Designing a minibinder against a HicB family antitoxin

How does a small protein grip a surface that mixes charged and greasy side chains? Hydrophobic groups benefit from being covered, but a charge stripped of water needs a partner. That is the problem posed by this site on the type II toxin-antitoxin system HicB family antitoxin from Ligilactobacillus sp. DJ3G5/DJ4M19, where an acidic, partly hydrophobic helix runs beside a strand.

The target sequence: MKYTYYAVFHPNADGQVEVTFPELGVATYGENMTDAQREAHDALAGYLLVQEDTHSPIPEPTPREQITADSGDQVIAVTVDTENER

The starting binder, 94 residues long: SEEEAEALRRAAAREIREILERFGDRLPDSIRDFLRKLRAFLIQAGSQDLDGPIVDYFDDRFAEHMRDVDPSQAELRGRFGDLRERFREIVRAQ

Predicted starting complex, target first:
């Protein structure tokens, strides 16, 4: 099944990029923006696979306009097809 | 501690990435799926405790997949067992 959620990418003082999905309580980080995008995809994919396997609720995506981001943050849509992750 | 648990999670996530890269096409689909799901939970930052149902879910999958690893793949079995022990250490540390 295909899912799309917005993630907020926040560069921190340590040179890492922190990632949060506002509605899912899922957070990760990468060593740079490329790594953080990979980790964001993997974190979302694993979350969705477990929710599907356990028949647990999956929150509706937060609309882009409801997502707040600080200066220097990037808000990027992350798409996962759980059929491709199995 | 939280720092200890975080370090253990990231070490385990690196091990999983190495397994996926080394064995790639030789992994059964079910084991690859399991490793991807486990890695996804291990890389979460600021993550709260793995709760009882999630811990039980992953531990049951470890037991299941240990039985499914071909006995002729001793390296894979050993790394899978080591990974299960790392997972248990992470649970104890949080």
């Amino acid at each position: 099944m295909k899912y799309t959620y917005y993630a907020v990418f926040h560069p921190n003082a340590d040179g890492q990029v922190e990632v949060t999905f506002p509605e899912l309580g899922v957070a990760t980080y990468g060593e740079n923006m490329t790594d953080a995008q990979r980790e964001a995809h993997d974190a979302l994919a694993g979350y969705l696979l477990v929710q599907e396997d356990t028949h647990s609720p999956i929150p509706e995506p937060t609309p882009r306009e409801q997502i707040t981001a600080d200066s220097g943050d990037q808000v990027i849509a992350v798409t996962v097809d759980t059929e491709n992750e199995r | 501690s939280e720092e200890e648990a975080e370090a253990l999670r990231r070490a385990a996530a690196r091990e999983i990435r190495e397994i996926l890269e080394r064995f790639g096409d030789r992994l059964p689909d079910s084991i690859r799926d399991f490793l991807r799901k486990l890695r996804a939970f291990l890389i979460q930052a600021g993550s709260q405790d793995l709760d009882g149902p999630i811990v039980d879910y992953f531990d049951d999958r470890f037991a299941e997949h240990m039985r499914d690893v071909d006995p002729s793949q001793a390296e894979l079995r050993g790394r899978f067992g080591d990974l299960r022990e790392r997972f248990r250490e992470i649970v104890r540390a949080q």

Every structure and every change in binding here is computed, not measured. All mutations are in the binder, and each mutant is made from and compared with the template, the best design so far.

What happens if we change arginine 17 to phenylalanine, lysine 37 to glutamate and phenylalanine 58 to leucine?

Prediction: binding is reduced. In the template, Arg17 pairs with target Glu39 and Lys37 with target Asp53, while Phe58 grazes target Val50. The mutant has no reliable placement. Removing both positive charges plausibly costs it, but the mutations cannot be judged separately.

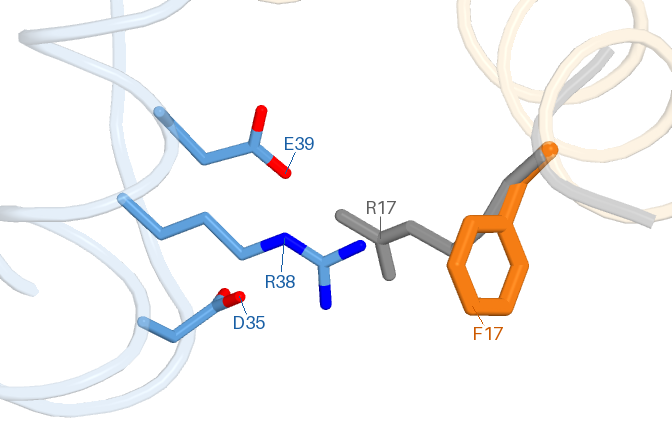
Arginine 17 to phenylalanine, overlaid on the template pose near target Asp35, Arg38 and Glu39, with the old side chain gray, the new one orange and target residues blue. Here and below, any dashes link polar atoms that lie close in one sampled model; the text goes by what most predictions agree on, which may be fewer bonds.

What about aspartate 33 to serine, isoleucine 43 to threonine and tyrosine 57 to leucine?

Prediction: the combination is expected to hurt. Asp33 lies against target Arg86, Ile43 against target Glu39 and Ala43, and Tyr57 hydrogen-bonds to target Asp53. Leucine cannot make that bond, though with the mutant's pose uncertain, this is only a candidate explanation.

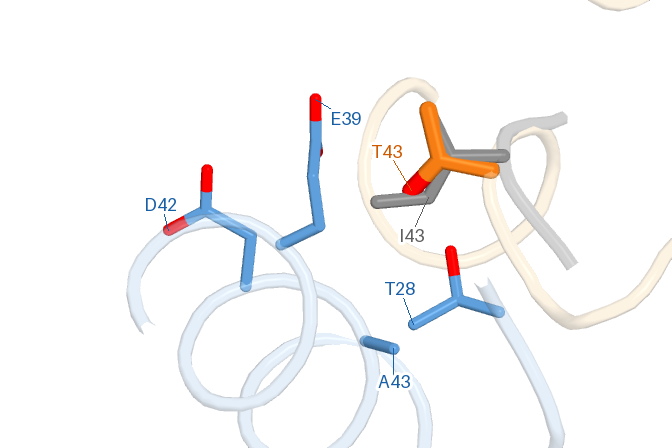
Isoleucine 43 to threonine, overlaid on the template pose near target Thr28, Glu39 and Ala43.

How does the binder respond to glutamine 44 to methionine with phenylalanine 80 to leucine?

Prediction: binding is improved, and this mutant becomes the template. Gln44, in a loop, only brushes the target's strand, whereas Met44 nestles against target Phe21, Leu24, Val26, Ala43 and Tyr47. Binder Ala45 loses its backbone hydrogen bond to target Ala27. Position 80 makes no lasting contact either way, so hydrophobic burial of methionine is the likelier cause, although it is not tested alone.

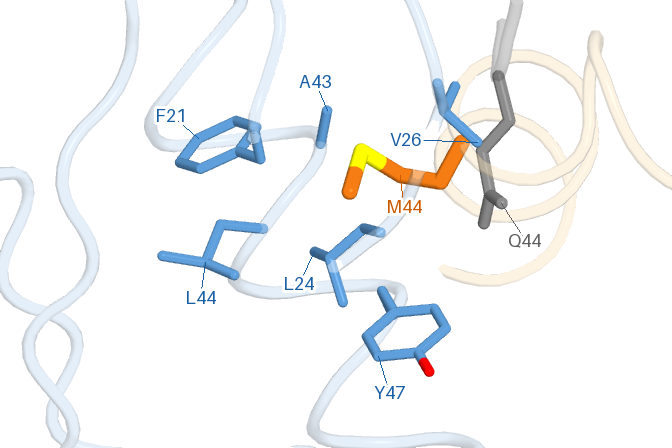
Glutamine 44 to methionine, both shown in the new pose among target Phe21, Leu24, Val26 and Tyr47.

What does lysine 37 to glutamate do by itself?

Prediction: it is damaging. From the binder's second helix, Lys37 lays its hydrocarbon stem on target Leu49 and Val50 and forms a salt bridge with target Asp53. The mutant finds no convincing pose, probably because attraction to that aspartate becomes repulsion. This may also explain part of the first mutant's predicted loss.

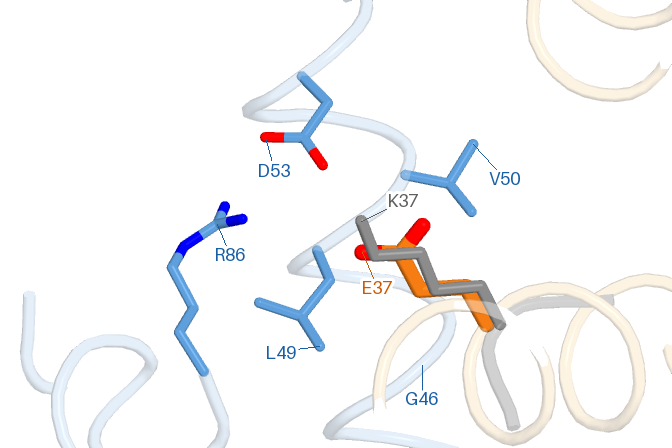
Lysine 37 to glutamate beside target Leu49, Val50, Asp53 and Arg86.

Does glutamine 48 to asparagine make a difference?

Prediction: binding is essentially unchanged, and we keep the template. Gln48 skims target Leu24, and the shorter amide has no stable partner. Elsewhere, Met44 picks up target Leu44, while binder Arg17 and Arg36 lose salt bridges. These changes either offset each other or matter little.

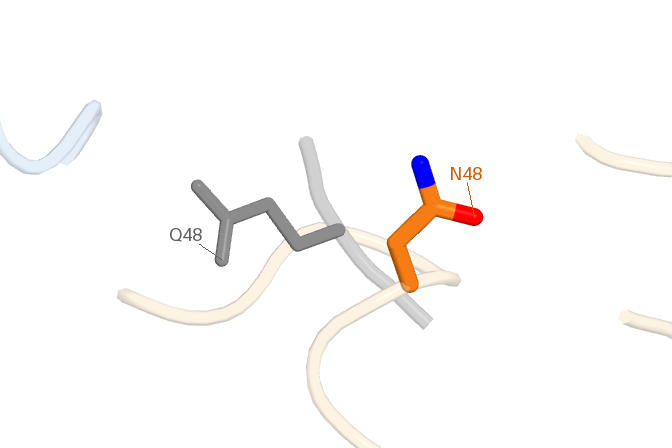
Glutamine 48 to asparagine in the new pose, with no target residue near enough to draw.

Suppose we combine phenylalanine 41 to tyrosine, methionine 44 to glycine and phenylalanine 58 to arginine?

Prediction: a large loss. Phe41 covers target Tyr47 and Val50, Phe58 now also rests on that valine, and Met44 fills the neighboring hydrophobic patch. No dependable pose remains. Adding a hydroxyl, deleting a side chain and introducing a charge could each disturb this nonpolar cluster.

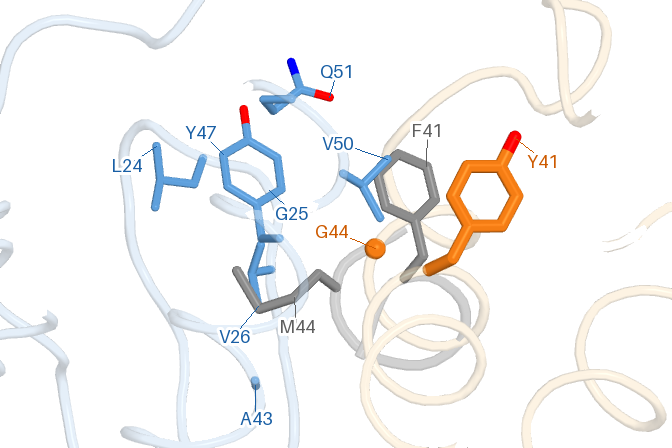
Methionine 44 to glycine and phenylalanine 41 to tyrosine near target Val26, Tyr47 and Val50.

And methionine 44 to histidine with serine 47 to aspartate?

Prediction: the mutant underperforms in silico. It trades Met44's greasy side chain for a polar ring and puts a charge where Ser47 hydrogen-bonds to the backbone of target Gly25. Either could be unwelcome, and the placement is too doubtful to tell us which.

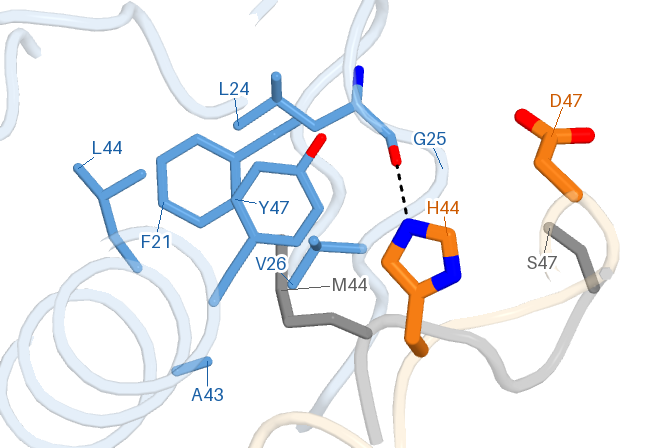
Methionine 44 to histidine and serine 47 to aspartate near target Leu24, Gly25, Val26 and Tyr47.

What should we expect from aspartate 33 to threonine?

Prediction: it is advantageous, and we carry it forward. In this template Asp33 hardly reaches target Glu85 and Arg86, but Thr33 settles against the arginine. Better packing and one less negative charge near an acidic surface may explain the result. It comes despite lost contacts elsewhere, including that of Met44 with target Phe21.

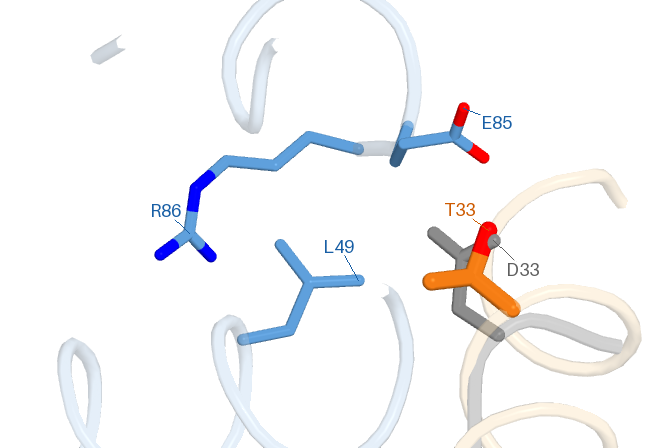
Aspartate 33 to threonine beside target Leu49, Glu85 and Arg86.

How do phenylalanine 41 to asparagine and tyrosine 57 to histidine fare together?

Prediction: binding is sharply reduced. Phe41 shields target Tyr47 and Val50, while Tyr57, on the third helix, spans target Val50, Asp53 and Thr54. The mutant cannot be placed with confidence. Smaller, more polar side chains presumably cover this stretch poorly.

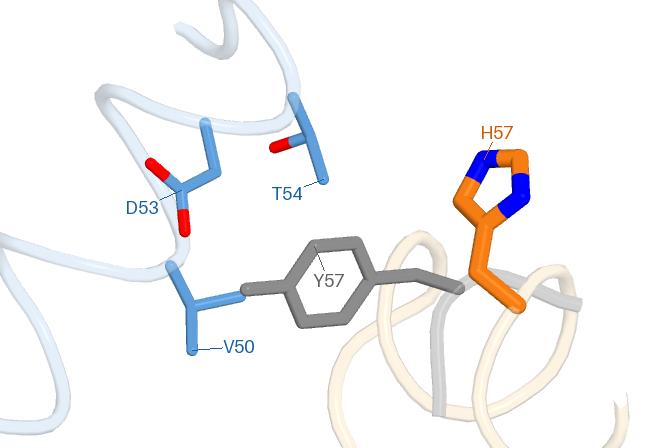
Tyrosine 57 to histidine, overlaid on the template pose near target Val50, Asp53 and Thr54.

What follows from alanine 40 to glutamate?

Prediction: it is highly damaging. Ala40 sits snugly against target Ala43 and Gly46. Glu40 gains a hydrogen bond to the backbone of that alanine, but brings its charge close to target Glu39 and Asp42. Binder Arg39 loses its salt bridge to target Glu39, and Tyr57 slips off target Val50. Repulsion and crowding seem to outweigh the new bond.

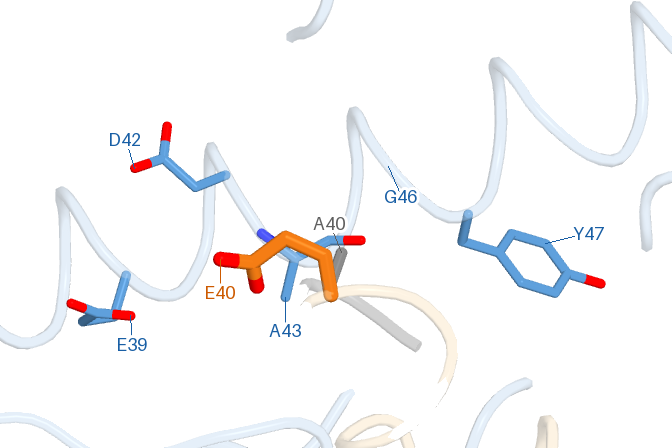
Alanine 40 to glutamate among target Glu39, Asp42, Ala43 and Gly46.

Where do arginine 36 to glutamine, serine 47 to arginine and tyrosine 57 to phenylalanine leave us?

Prediction: with a substantial loss. Arg36 bridges to target Asp42 and Glu85, and Ser47 bonds to the target backbone; neither replacement holds a contact. Phe57 still rests on target Asp53 and Thr54, but loses target Val50 and, lacking a hydroxyl, the bond to Asp53. Each position gives something up, so the cost may be shared.

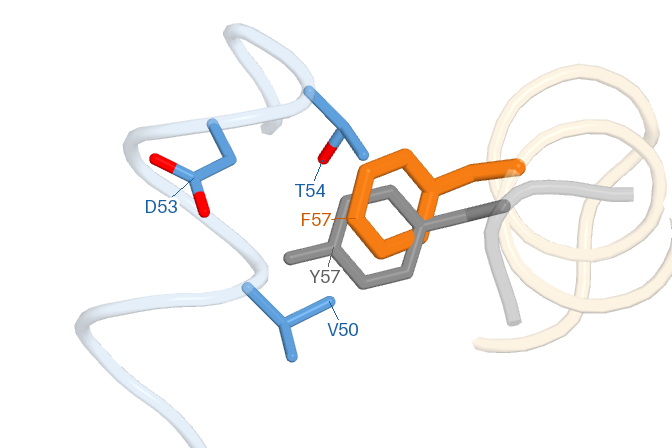
Tyrosine 57 to phenylalanine beside target Val50, Asp53 and Thr54.

Now take arginine 36 to serine, arginine 39 to phenylalanine and phenylalanine 58 to arginine. What happens?

Prediction: the set is expected to hurt badly. The template's two arginines pair with target Glu39, Asp42 and Glu85, and Phe58 covers target Val50. The mutant has no trustworthy pose, plausibly because it removes charge opposite acids and adds charge opposite a hydrophobic residue.

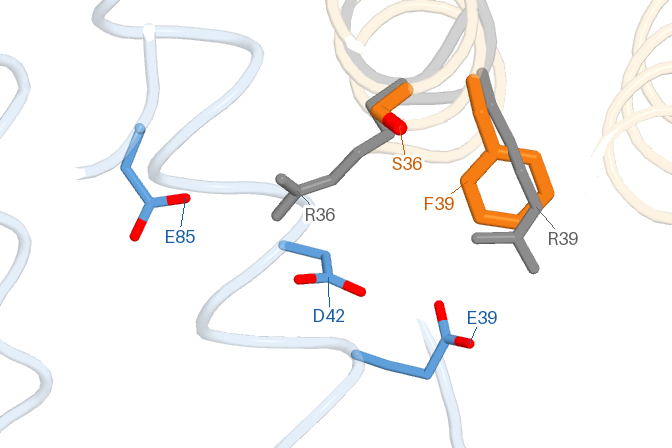
Arginine 39 to phenylalanine and arginine 36 to serine, overlaid on the template pose near target Glu39, Asp42 and Glu85.

What of arginine 17 to tyrosine, lysine 37 to glutamate and methionine 44 to tryptophan?

Prediction: binding is reduced. Position 17 now lacks a regular partner with either side chain. Glu37 keeps lysine's packing on target Leu49 and Val50, but faces target Asp53 with a like charge. Trp44 adds target Val50 to methionine's contacts, while binder Phe41 loses both that valine and target Tyr47. The charge reversal is already unfavorable alone, and the bulky ring may also displace its neighbor.

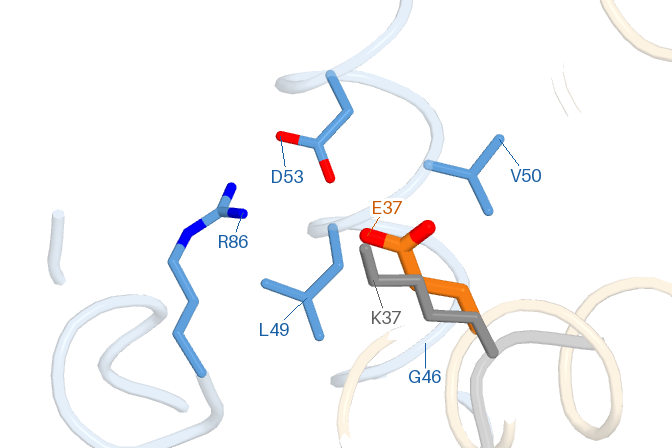
Lysine 37 to glutamate near target Leu49, Val50 and Asp53.

What is the net effect of threonine 33 to arginine and methionine 44 to glycine?

Prediction: the mutant underperforms severely in silico. Arg33 keeps the contact with target Arg86 and adds a hydrogen bond to its backbone. Gly44, however, scarcely meets the target where methionine packs against target Val26 and Tyr47, and binder Phe41 and Tyr57 each lose a hydrophobic contact. The emptied patch is the more obvious suspect.

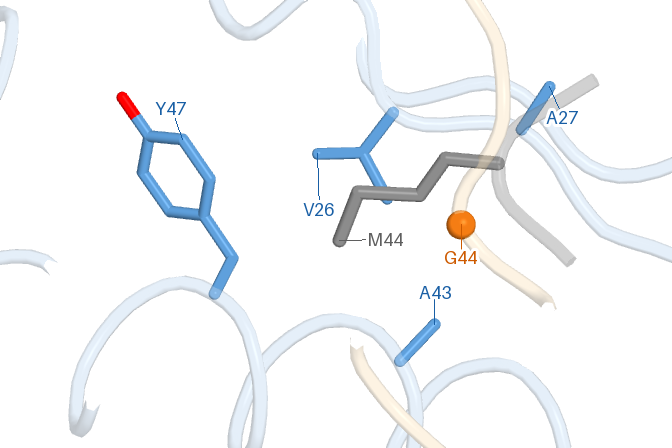
Methionine 44 to glycine near target Val26, Ala27, Ala43 and Tyr47.

How about lysine 37 to methionine, methionine 44 to alanine and tyrosine 57 to glutamine?

Prediction: a heavy loss. Methionine can mimic lysine's stem but cannot form its salt bridge to target Asp53. Alanine offers target Val26 and Tyr47 little cover, and glutamine lacks the ring that lies across target Val50 and Thr54. With the pose unresolved, we cannot apportion the effect.

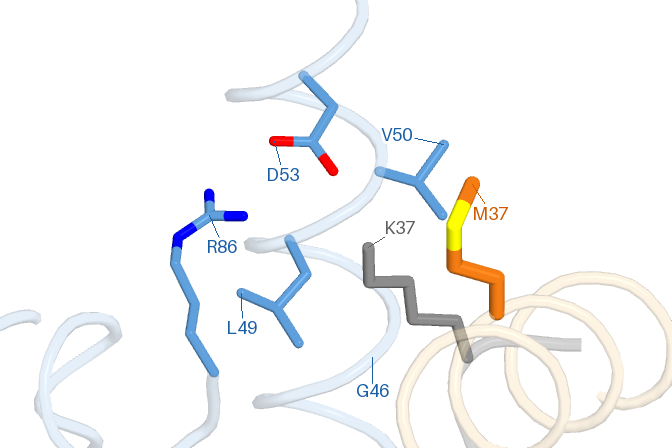
Lysine 37 to methionine near target Leu49, Val50 and Asp53.

What does leucine 20 to arginine do?

Prediction: binding is greatly improved, giving a new template. Leu20, on the first helix, has no consistent target contact, whereas Arg20 reaches a salt bridge with target Asp42. Binder Arg36 also gains packing against target Asp42, Ala45 and Gly46. A long cationic side chain appears to complement the acidic patch and help seat the second helix.

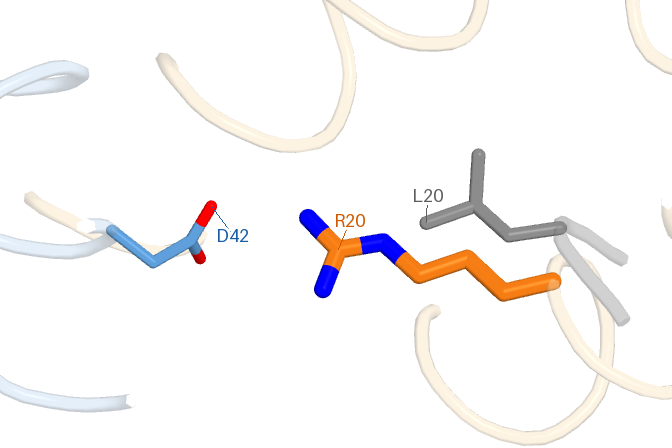
Leucine 20 to arginine beside target Asp42.

Consider alanine 40 to serine, isoleucine 43 to threonine and aspartate 59 to glutamate. Which way does the balance tip?

Prediction: this mutant outperforms the template in silico and replaces it. Ser40 retains alanine's packing on target Ala43, Gly46 and Tyr47 and adds a hydrogen bond to the backbone of target Ala43. Glutamate makes such a bond too, but serine does so without bulk or charge. Thr43 exchanges isoleucine's packing on target Ala27 and Thr28 for a hydrogen bond to the backbone of target Ala27. Position 59 stays out of steady contact. The hydroxyls are plausible contributors, though neither is isolated, and Thr43 also appears in the unfavorable second mutant.

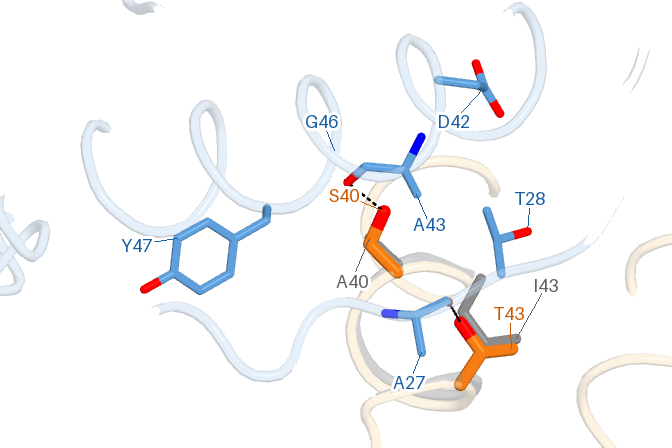
Alanine 40 to serine and isoleucine 43 to threonine near target Ala27, Thr28, Ala43 and Gly46.

What happens with tyrosine 57 to serine alone?

Prediction: it is very damaging, and no clear pose emerges. Tyr57 packs across target Val50, Asp53 and Thr54 while hydrogen-bonding to the aspartate. Serine also has a hydroxyl, but presumably needs the ring's reach and surface to do the same job.

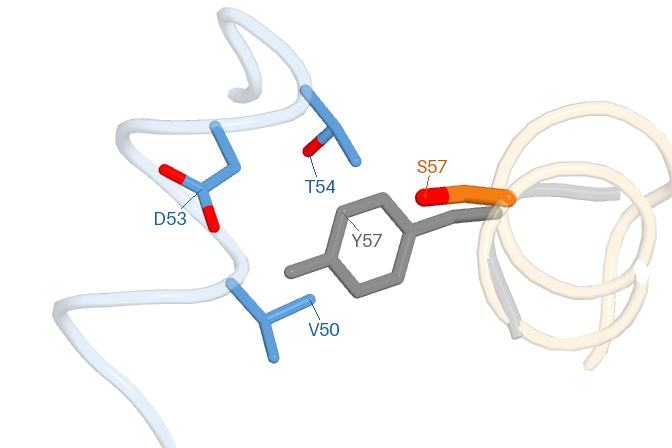
Tyrosine 57 to serine, overlaid on the template pose near target Val50, Asp53 and Thr54.

And if we make threonine 43 to valine, isoleucine 54 to methionine and phenylalanine 58 to leucine?

Prediction: binding is markedly reduced. Val43 lacks the hydroxyl that bonds to target Ala27, Met54 only grazes target Thr54 where isoleucine packs, and Leu58 lets go of target Val50. The pose shifts: binder Thr33 gains a bond to the backbone of target Glu85, but Ser40 loses its backbone partner and Arg36 some packing. Conservative swaps can apparently add up to a poor fit.

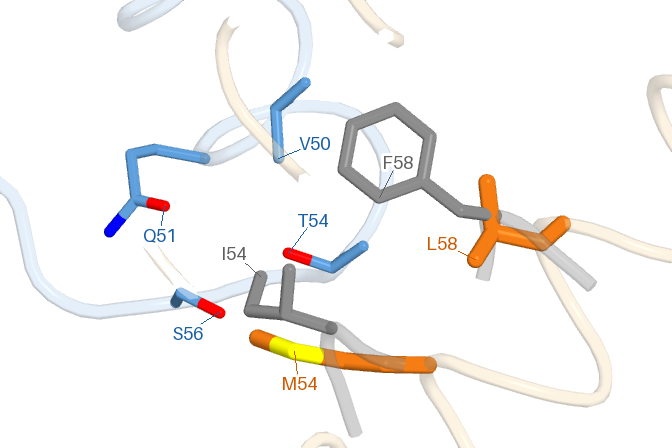
Isoleucine 54 to methionine and phenylalanine 58 to leucine near target Val50, Thr54 and Ser56.

The best design overall is therefore the template that acquires Ser40, Thr43 and Glu59 on top of Arg20, Thr33, Met44 and Leu80. Its interface is modelled with confidence, and its predicted binding is far better than that of the start.

Its sequence: SEEEAEALRRAAAREIREIRERFGDRLPDSIRTFLRKLRSFLTMAGSQDLDGPIVDYFEDRFAEHMRDVDPSQAELRGRLGDLRERFREIVRAQ

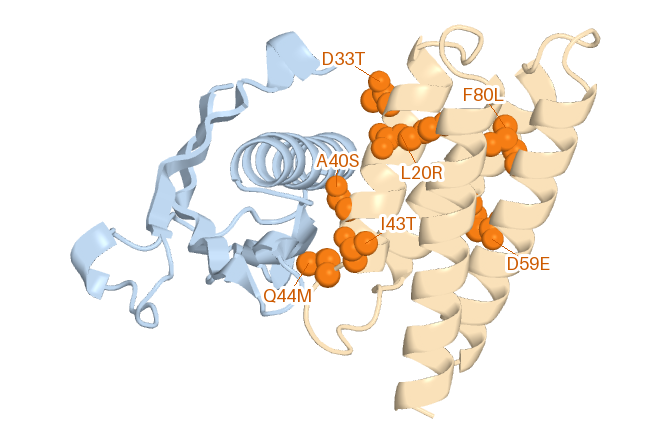
The final complex, with the target pale blue, the binder pale orange and side chains that differ from the start as orange spheres.

So what does this target want? The predictions favor long positive side chains opposite its acids: binder Arg20, Arg36 and Arg39 around target Glu39, Asp42 and Glu85, and binder Lys37 at target Asp53. They favor hydrophobic cover for target Tyr47, Val50 and Thr54, supplied by binder Phe41, Met44, Ile54 and Phe58, with Tyr57 providing both a ring and a hydrogen bond. Small neutral hydroxyl side chains appear to suit binder positions 40 and 43, next to the target backbone, and threonine is preferred to aspartate at 33.

Single mutations give the firmest support for Arg20, Thr33, Lys37 and Tyr57; the rest relies largely on combinations and modelled contacts. The predictions argue against acids at binder positions 37 and 40 and against losing the tyrosine at 57. More tentatively, they discourage stripping the side chain from 44 or making the hydrophobic cluster polar.